# Shaping a minibinder for cellular retinoic acid-binding protein 1

The target is cellular retinoic acid-binding protein 1 from Clupeocephala: MTFNGTWKVDRNDNYDKFMEQMGVNIMKRKLAEHDNLKVTIEQTGDQFQIKESSTFRTKDIDFTLGVPFDYSLADGTEVSGTWEMEGDLLKGKFTRKDNSKVLTTTRALVGGELVQSYNYEGVDAKRIFKKQTRWAQRCPA

The starting binder has 94 residues: MAAFAERVHRYILREYHDPDVRRIVRREFRVLRRRLRRLAERGRGDDGRAVFNIMADVFADIIEEVARAAPGNLERLQIDFIDQLLEFARRYMQ

A model of the two together, with the target as the first chain:
């Protein structure tokens, strides 16, 4: 089982409360329930290339496991941190530049789904993604 | 993009007659116009994501004030603002 592929968000668990804890205002929280987020992941060894696509933005992210990088969350929050592998679990630890508090997140493959988990200040959330089929792209014209 | 914000302002004032809602909206749209003007002065007037974020922040402020002053309008106003922000995103952020 591999992280590689295109994954589309299917459902969220407690994501509104997580965003509220992160300080995201009510308008941005309600809009995030409609973001239609897709992530395209291409892993080669320790190198990841991820394209995040939603109604609100498209973002290309390149990182190497264990190498710190800067990232801007969808609400504009600036963070810095790293991704590491722990067994089959991809673990991210990011520090917010505005208050130095820590956001942790994980990506795991569970039953053919991509489960992204979040923790901030004791609030846990999940976004669960299903792998997107490519049959429509094989039907030219 | 400033024209989109002005259409939202006109729409809300046309559809809402509660004096508190109208007062809050008028005041906060002055804030919105000021912030968009400053963005444009920095050469970013066509930055759809920046404009979106400013509008979302101002709309959230309006919602918080209306919740206190005129709560009977809250649910409808939230839906209207969400619809307008989704429309903006479709036009300017794809």

The target site centres on a helical stretch, where hydrophobic Ile26, Met27 and Leu31 lie among positively charged Lys28 and Lys30. Loop residues Asn25, His34, Thr55 and Phe56 and strand residue Arg57 complete it. The binder faces this surface with helices 3 and 4.

All structures and effects on binding here are a model's predictions, untested by any assay. Each mutant is compared with the template, the best design so far.

## 1. M93E

Met93, in the binder's terminal loop, rests against target Phe56. The change is expected to hurt binding. Glu93 finds no steady partner, probably because a charged carboxylate is a poor substitute for methionine beside an aromatic ring.

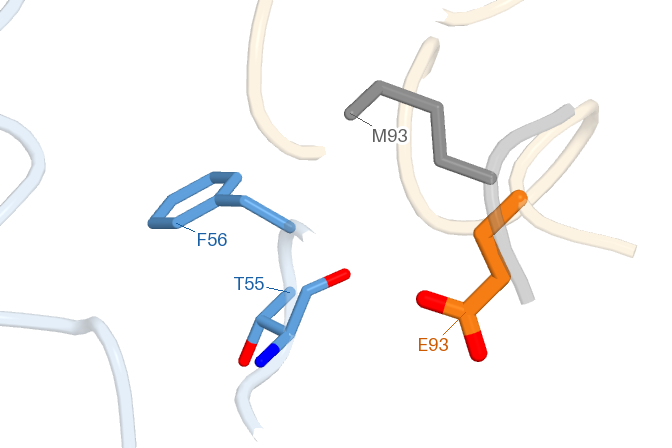
M93E near target Thr55 and Phe56, with the old side chain gray, the new one orange and target residues blue. Here and below, any dashes link polar atoms that lie close in one sampled model; the description keeps to bonds found in a majority of the models.

## 2. A60E

Ala60 on helix 3 sits against target Asn25 and Met27. Glutamate is predicted to impair binding severely. The mutant cannot be placed reliably on the target, so this template may not accommodate a longer, charged side chain here.

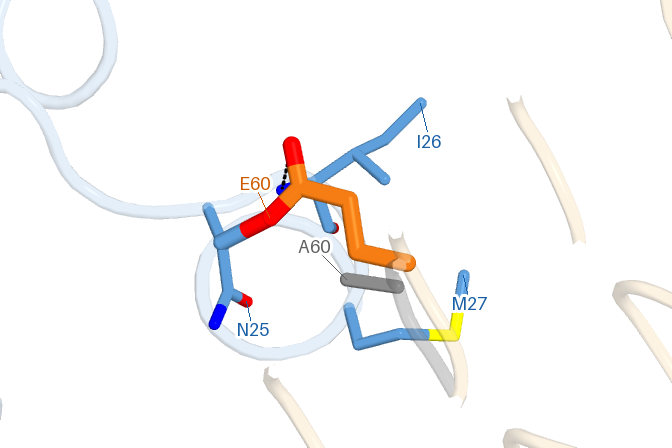
A60E with target Asn25, Ile26 and Met27.

## 3. A56Y

The binder's Ala56, a turn earlier on helix 3, contacts target Lys28. This change is expected to hurt binding badly. No trustworthy complex emerges; the rigid ring may be too bulky for the space.

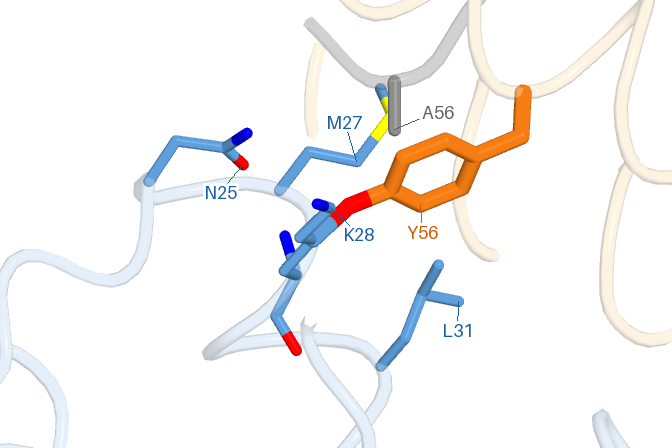
A56Y beside target Asn25, Met27, Lys28 and Leu31.

## 4. A56K

The same alanine next to target Lys28 now becomes lysine. Predicted binding is greatly impaired, and the starting design remains the template. The mutant's placement is uncertain, but repulsion between the two lysines is a plausible cause.

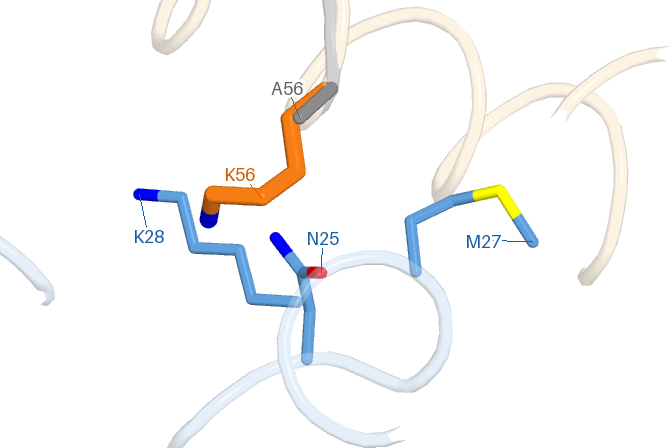
A56K laid onto the template's pose, with target Asn25, Met27 and Lys28.

## 5. N53D+I82G

Asn53 on helix 3 grazes target Lys28, while Ile82 on helix 4 leans on target Lys30. The pair is predicted to improve binding, and this mutant becomes the template.

Asp53 lies against target Lys28 and forms a salt bridge with it, while binder Asp57 loses its own. Gly82 only brushes target Met27 and Leu31. Packing also disappears between binder Arg49 and target Arg57, and between binder Ala60 and target Met27. A better placed negative charge may contribute, as may reduced bulk on helix 4, but neither change is tested alone.

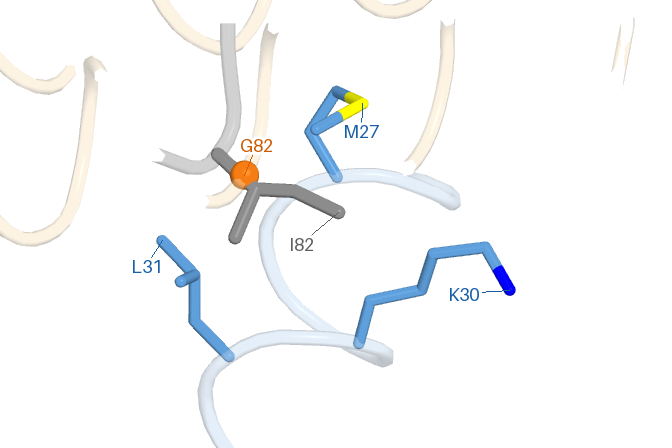
I82G with target Met27, Lys30 and Leu31.

## 6. L85Y

Leu85 on helix 4 nestles against target Met27 and Leu31. Tyrosine here is expected to hurt binding greatly. It keeps both partners, and binder Ile63 even gains contact with Met27, so the contacts do not explain the loss. Perhaps a flat ring fits this patch less well than branched leucine.

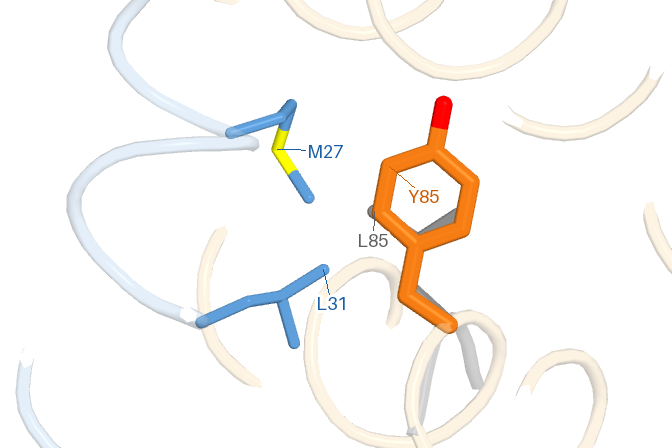
L85Y beside target Met27 and Leu31.

## 7. D57A+L85K

Asp57 on helix 3 hydrogen-bonds to target Asn25, and binder Leu85 covers target Met27 and Leu31. Replacing both is predicted to impair binding sharply, and no dependable arrangement is found. A charge on the hydrophobic patch is a likely cost, although removing the hydrogen bond could also matter.

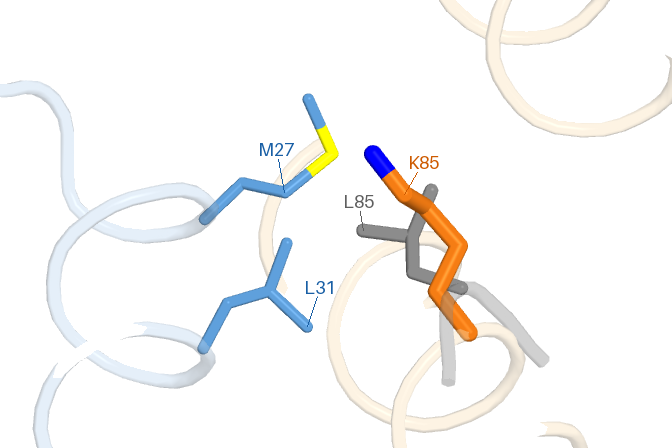
L85K with target Met27 and Leu31.

## 8. Y11R+A56L

Tyr11 on helix 1 has no lasting contact with the target; Ala56 on helix 3 still meets target Lys28. Together the changes are expected to help binding, and both enter the template.

The binder shifts, with Leu56 settling on target Met27 and Arg11 making no steady contact. Binder Ile63 also reaches Met27, binder Glu75 meets target Ile26, and binder Gln78 hydrogen-bonds to that isoleucine's backbone. In exchange, binder Asp53 loses its salt bridge, and binder Asp57 and Ala60 let go of target Asn25. Leucine plausibly encourages a new fit around Met27, though its effect is not separated from that of Y11R.

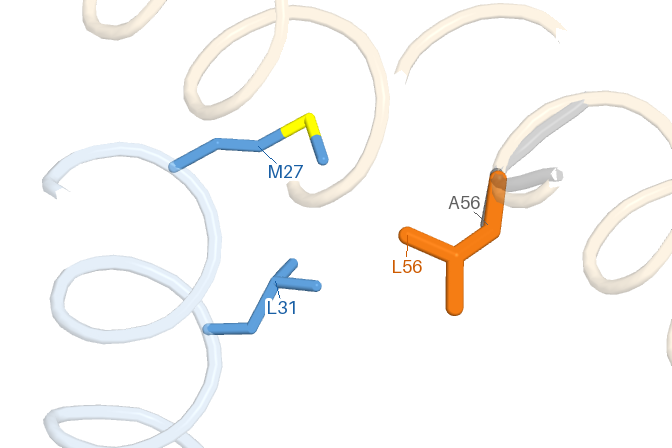
A56L with target Met27 and Leu31, the old binder laid onto the new pose.

## 9. A60E

In the shifted template, binder Ala60 only skims target Met27. Glutamate is predicted to improve binding and is carried forward.

Glu60 hydrogen-bonds to target Asn25, lies along target Met27 and Lys28, and forms a salt bridge with that lysine. The same change is strongly unfavorable in mutant 2. The intervening changes probably position it to reach these partners, showing how much a substitution's value depends on its background.

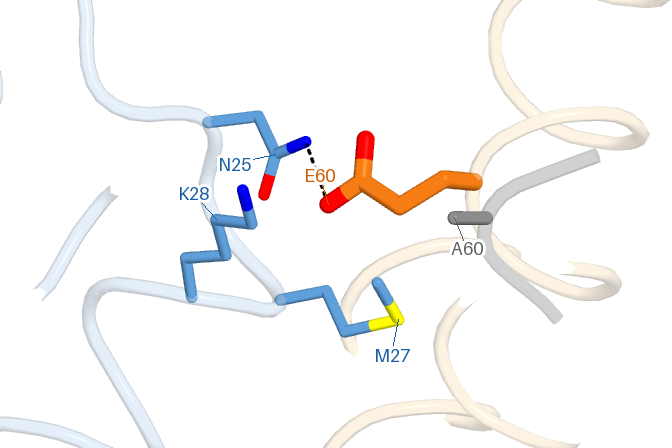
A60E among target Asn25, Met27 and Lys28.

## 10. L56M+E60G

On helix 3, Leu56 contacts target Met27, and Glu60 engages target Asn25, Met27 and Lys28. This pair is expected to hurt binding severely. No reliable bound position remains. Glycine cannot reproduce glutamate's side-chain interactions and tends to destabilize helices, which may explain the result; methionine's share is unknown.

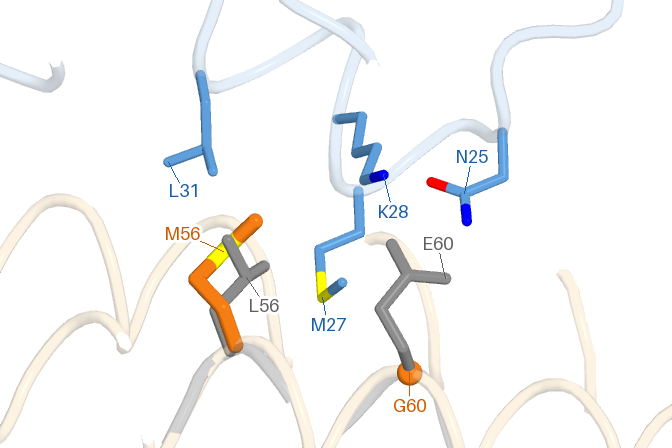
L56M+E60G laid onto the template's pose, with target Asn25, Met27, Lys28 and Leu31.

## 11. A89W

Ala89 on helix 4 lightly touches target Thr55 and Phe56. The change is predicted to impair binding. Trp89 nevertheless presses against both residues, and binder Arg49 gains packing with Phe56. The added contacts leave the loss unexplained, though fitting so large a ring may introduce strain.

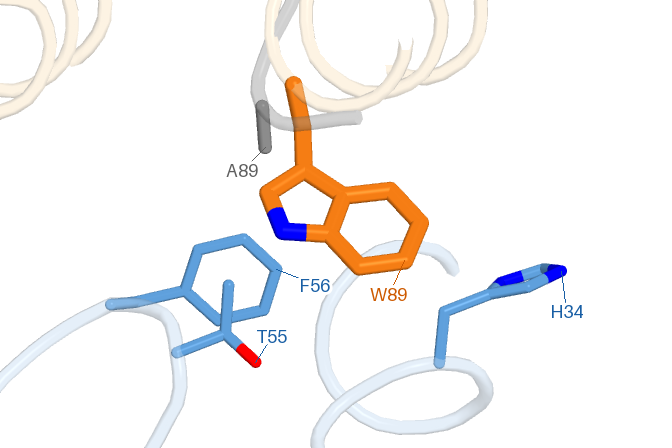
A89W near target His34, Thr55 and Phe56.

## 12. Q78E

Gln78 on helix 4 rests on target Ile26 and hydrogen-bonds to its backbone. Predicted binding is essentially unchanged, so the template keeps glutamine. Glu78 preserves both interactions and adds contact with target Asn25, suggesting that shape and hydrogen bonding matter more here than charge.

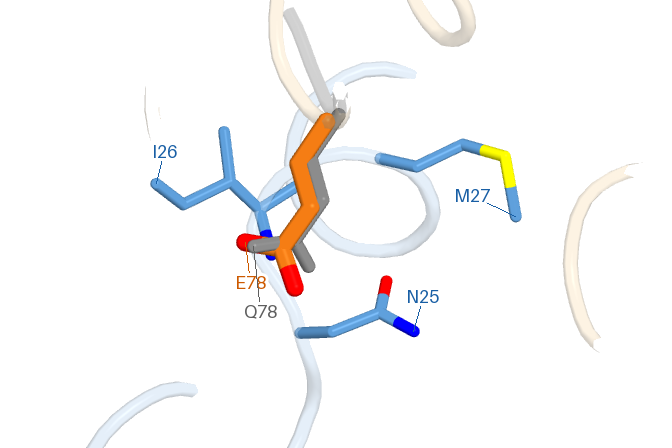
Q78E with target Asn25, Ile26 and Met27.

## 13. R49A+I79L

Arg49 on helix 3 hydrogen-bonds to the backbone of target Phe56, and Ile79 on helix 4 grazes target Ile26 and Lys30. The expected effect on binding is neutral, and neither change is kept. Ala49 loses steady contact, while Leu79 settles against Ile26. These effects may cancel, or both may be small.

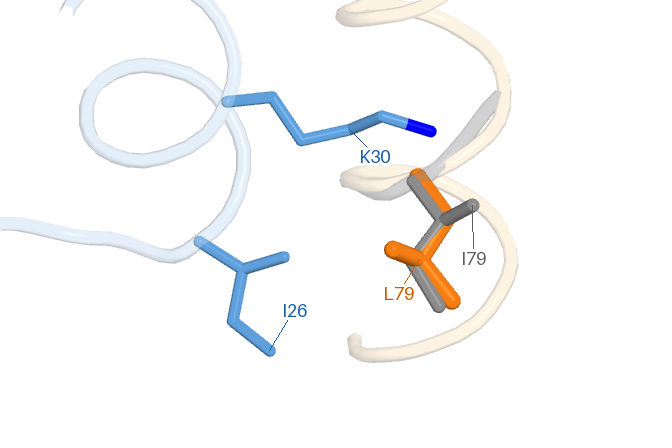
I79L beside target Ile26 and Lys30.

## 14. H9Y+R44L

Neither His9 on helix 1 nor Arg44 in a binder loop steadily contacts the target. Binding is predicted to stay about the same, and the template stands. The new residues also lack steady target contacts, which probably explains the tolerance, although binder Leu56 loses its packing with target Met27.

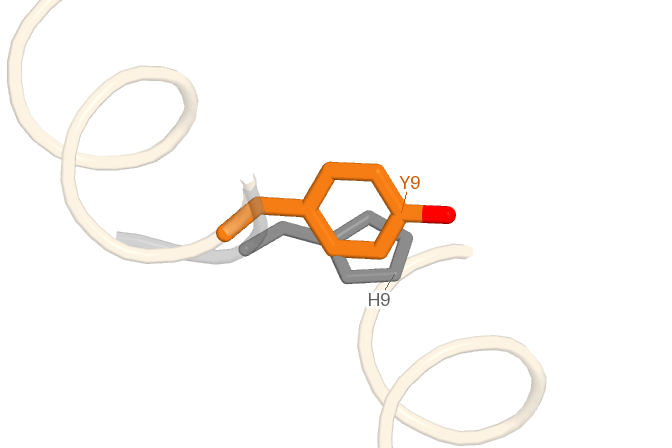
H9Y, with no target residue close enough to be drawn.

## 15. I79E

Binder Ile79 lies just within reach of target Ile26 and Lys30. Glutamate is expected to hurt binding greatly. The complex cannot be modelled with confidence. Since leucine is tolerated in mutant 13, a charge beside hydrophobic Ile26 may cost more than any attraction to Lys30 repays.

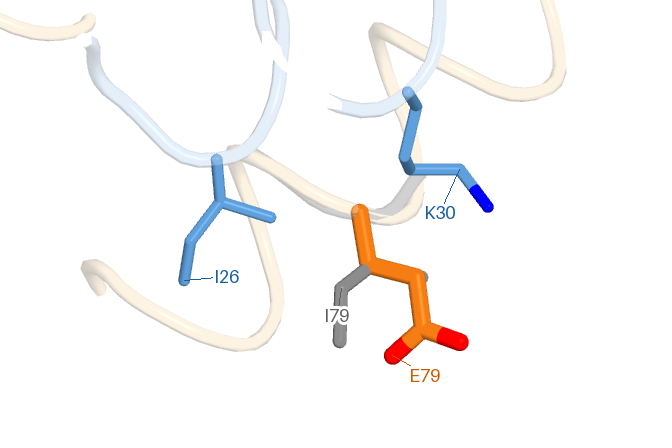
I79E laid onto the template's pose, with target Ile26 and Lys30.

## 16. E60W+L85F

Binder Glu60 engages target Asn25, Met27 and Lys28, while binder Leu85 sits on target Met27 and Leu31. The two aromatic replacements are predicted to impair binding heavily.

Trp60 merely rests against Asn25, without the hydrogen bond or salt bridge, while Phe85 keeps leucine's partners. Binder Leu56 and Phe59 lose their packing with Met27, and binder Gln78 loses its hydrogen bond to target Ile26. The added bulk may disturb the whole fit, but the blame cannot be divided between the changes.

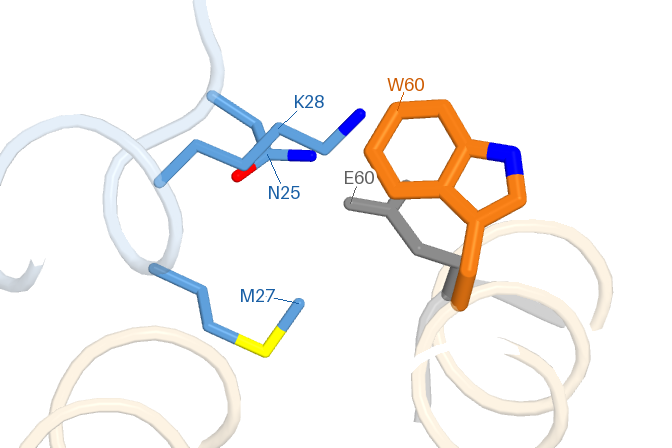
E60W with target Asn25, Met27 and Lys28.

## The resulting design

The best design is mutant 9, which carries Y11R+N53D+A56L+A60E+I82G and is predicted to bind far better than the start: MAAFAERVHRRILREYHDPDVRRIVRREFRVLRRRLRRLAERGRGDDGRAVFDIMLDVFEDIIEEVARAAPGNLERLQIDFGDQLLEFARRYMQ

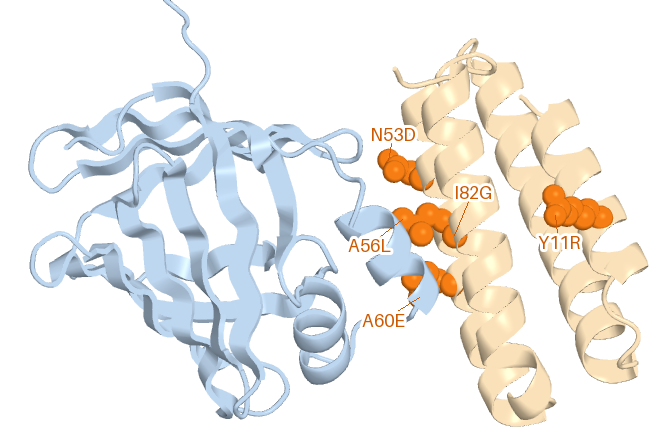
The final complex, with the target pale blue, the binder pale orange and side chains that differ from the start as orange spheres.

## What this target wants

The predictions favor a hydrophobic cradle for target Met27, built from binder Leu56, Phe59, Ile63, Phe81 and Leu85. Binder Phe52, Leu85 and Leu86 cover target Leu31, with Phe52 also reaching target Phe56.

Around this core they favor acidic and hydrogen-bonding side chains. Binder Glu60 pairs with target Lys28 and Asn25, though it helps only in the later template. Binder Asp83 forms a salt bridge with target Lys30, and either glutamine or glutamate at binder position 78 bonds to the backbone of target Ile26.

On the binder, the predictions disfavor tyrosine or lysine at 56, glutamate at 79 or 93, and tryptophan at 89. Leucine is preferred at 85, where every replacement tried, alone or paired, fares much worse. Extra contact is not enough to improve predicted binding, and a rejected change can deserve another try once the binder shifts.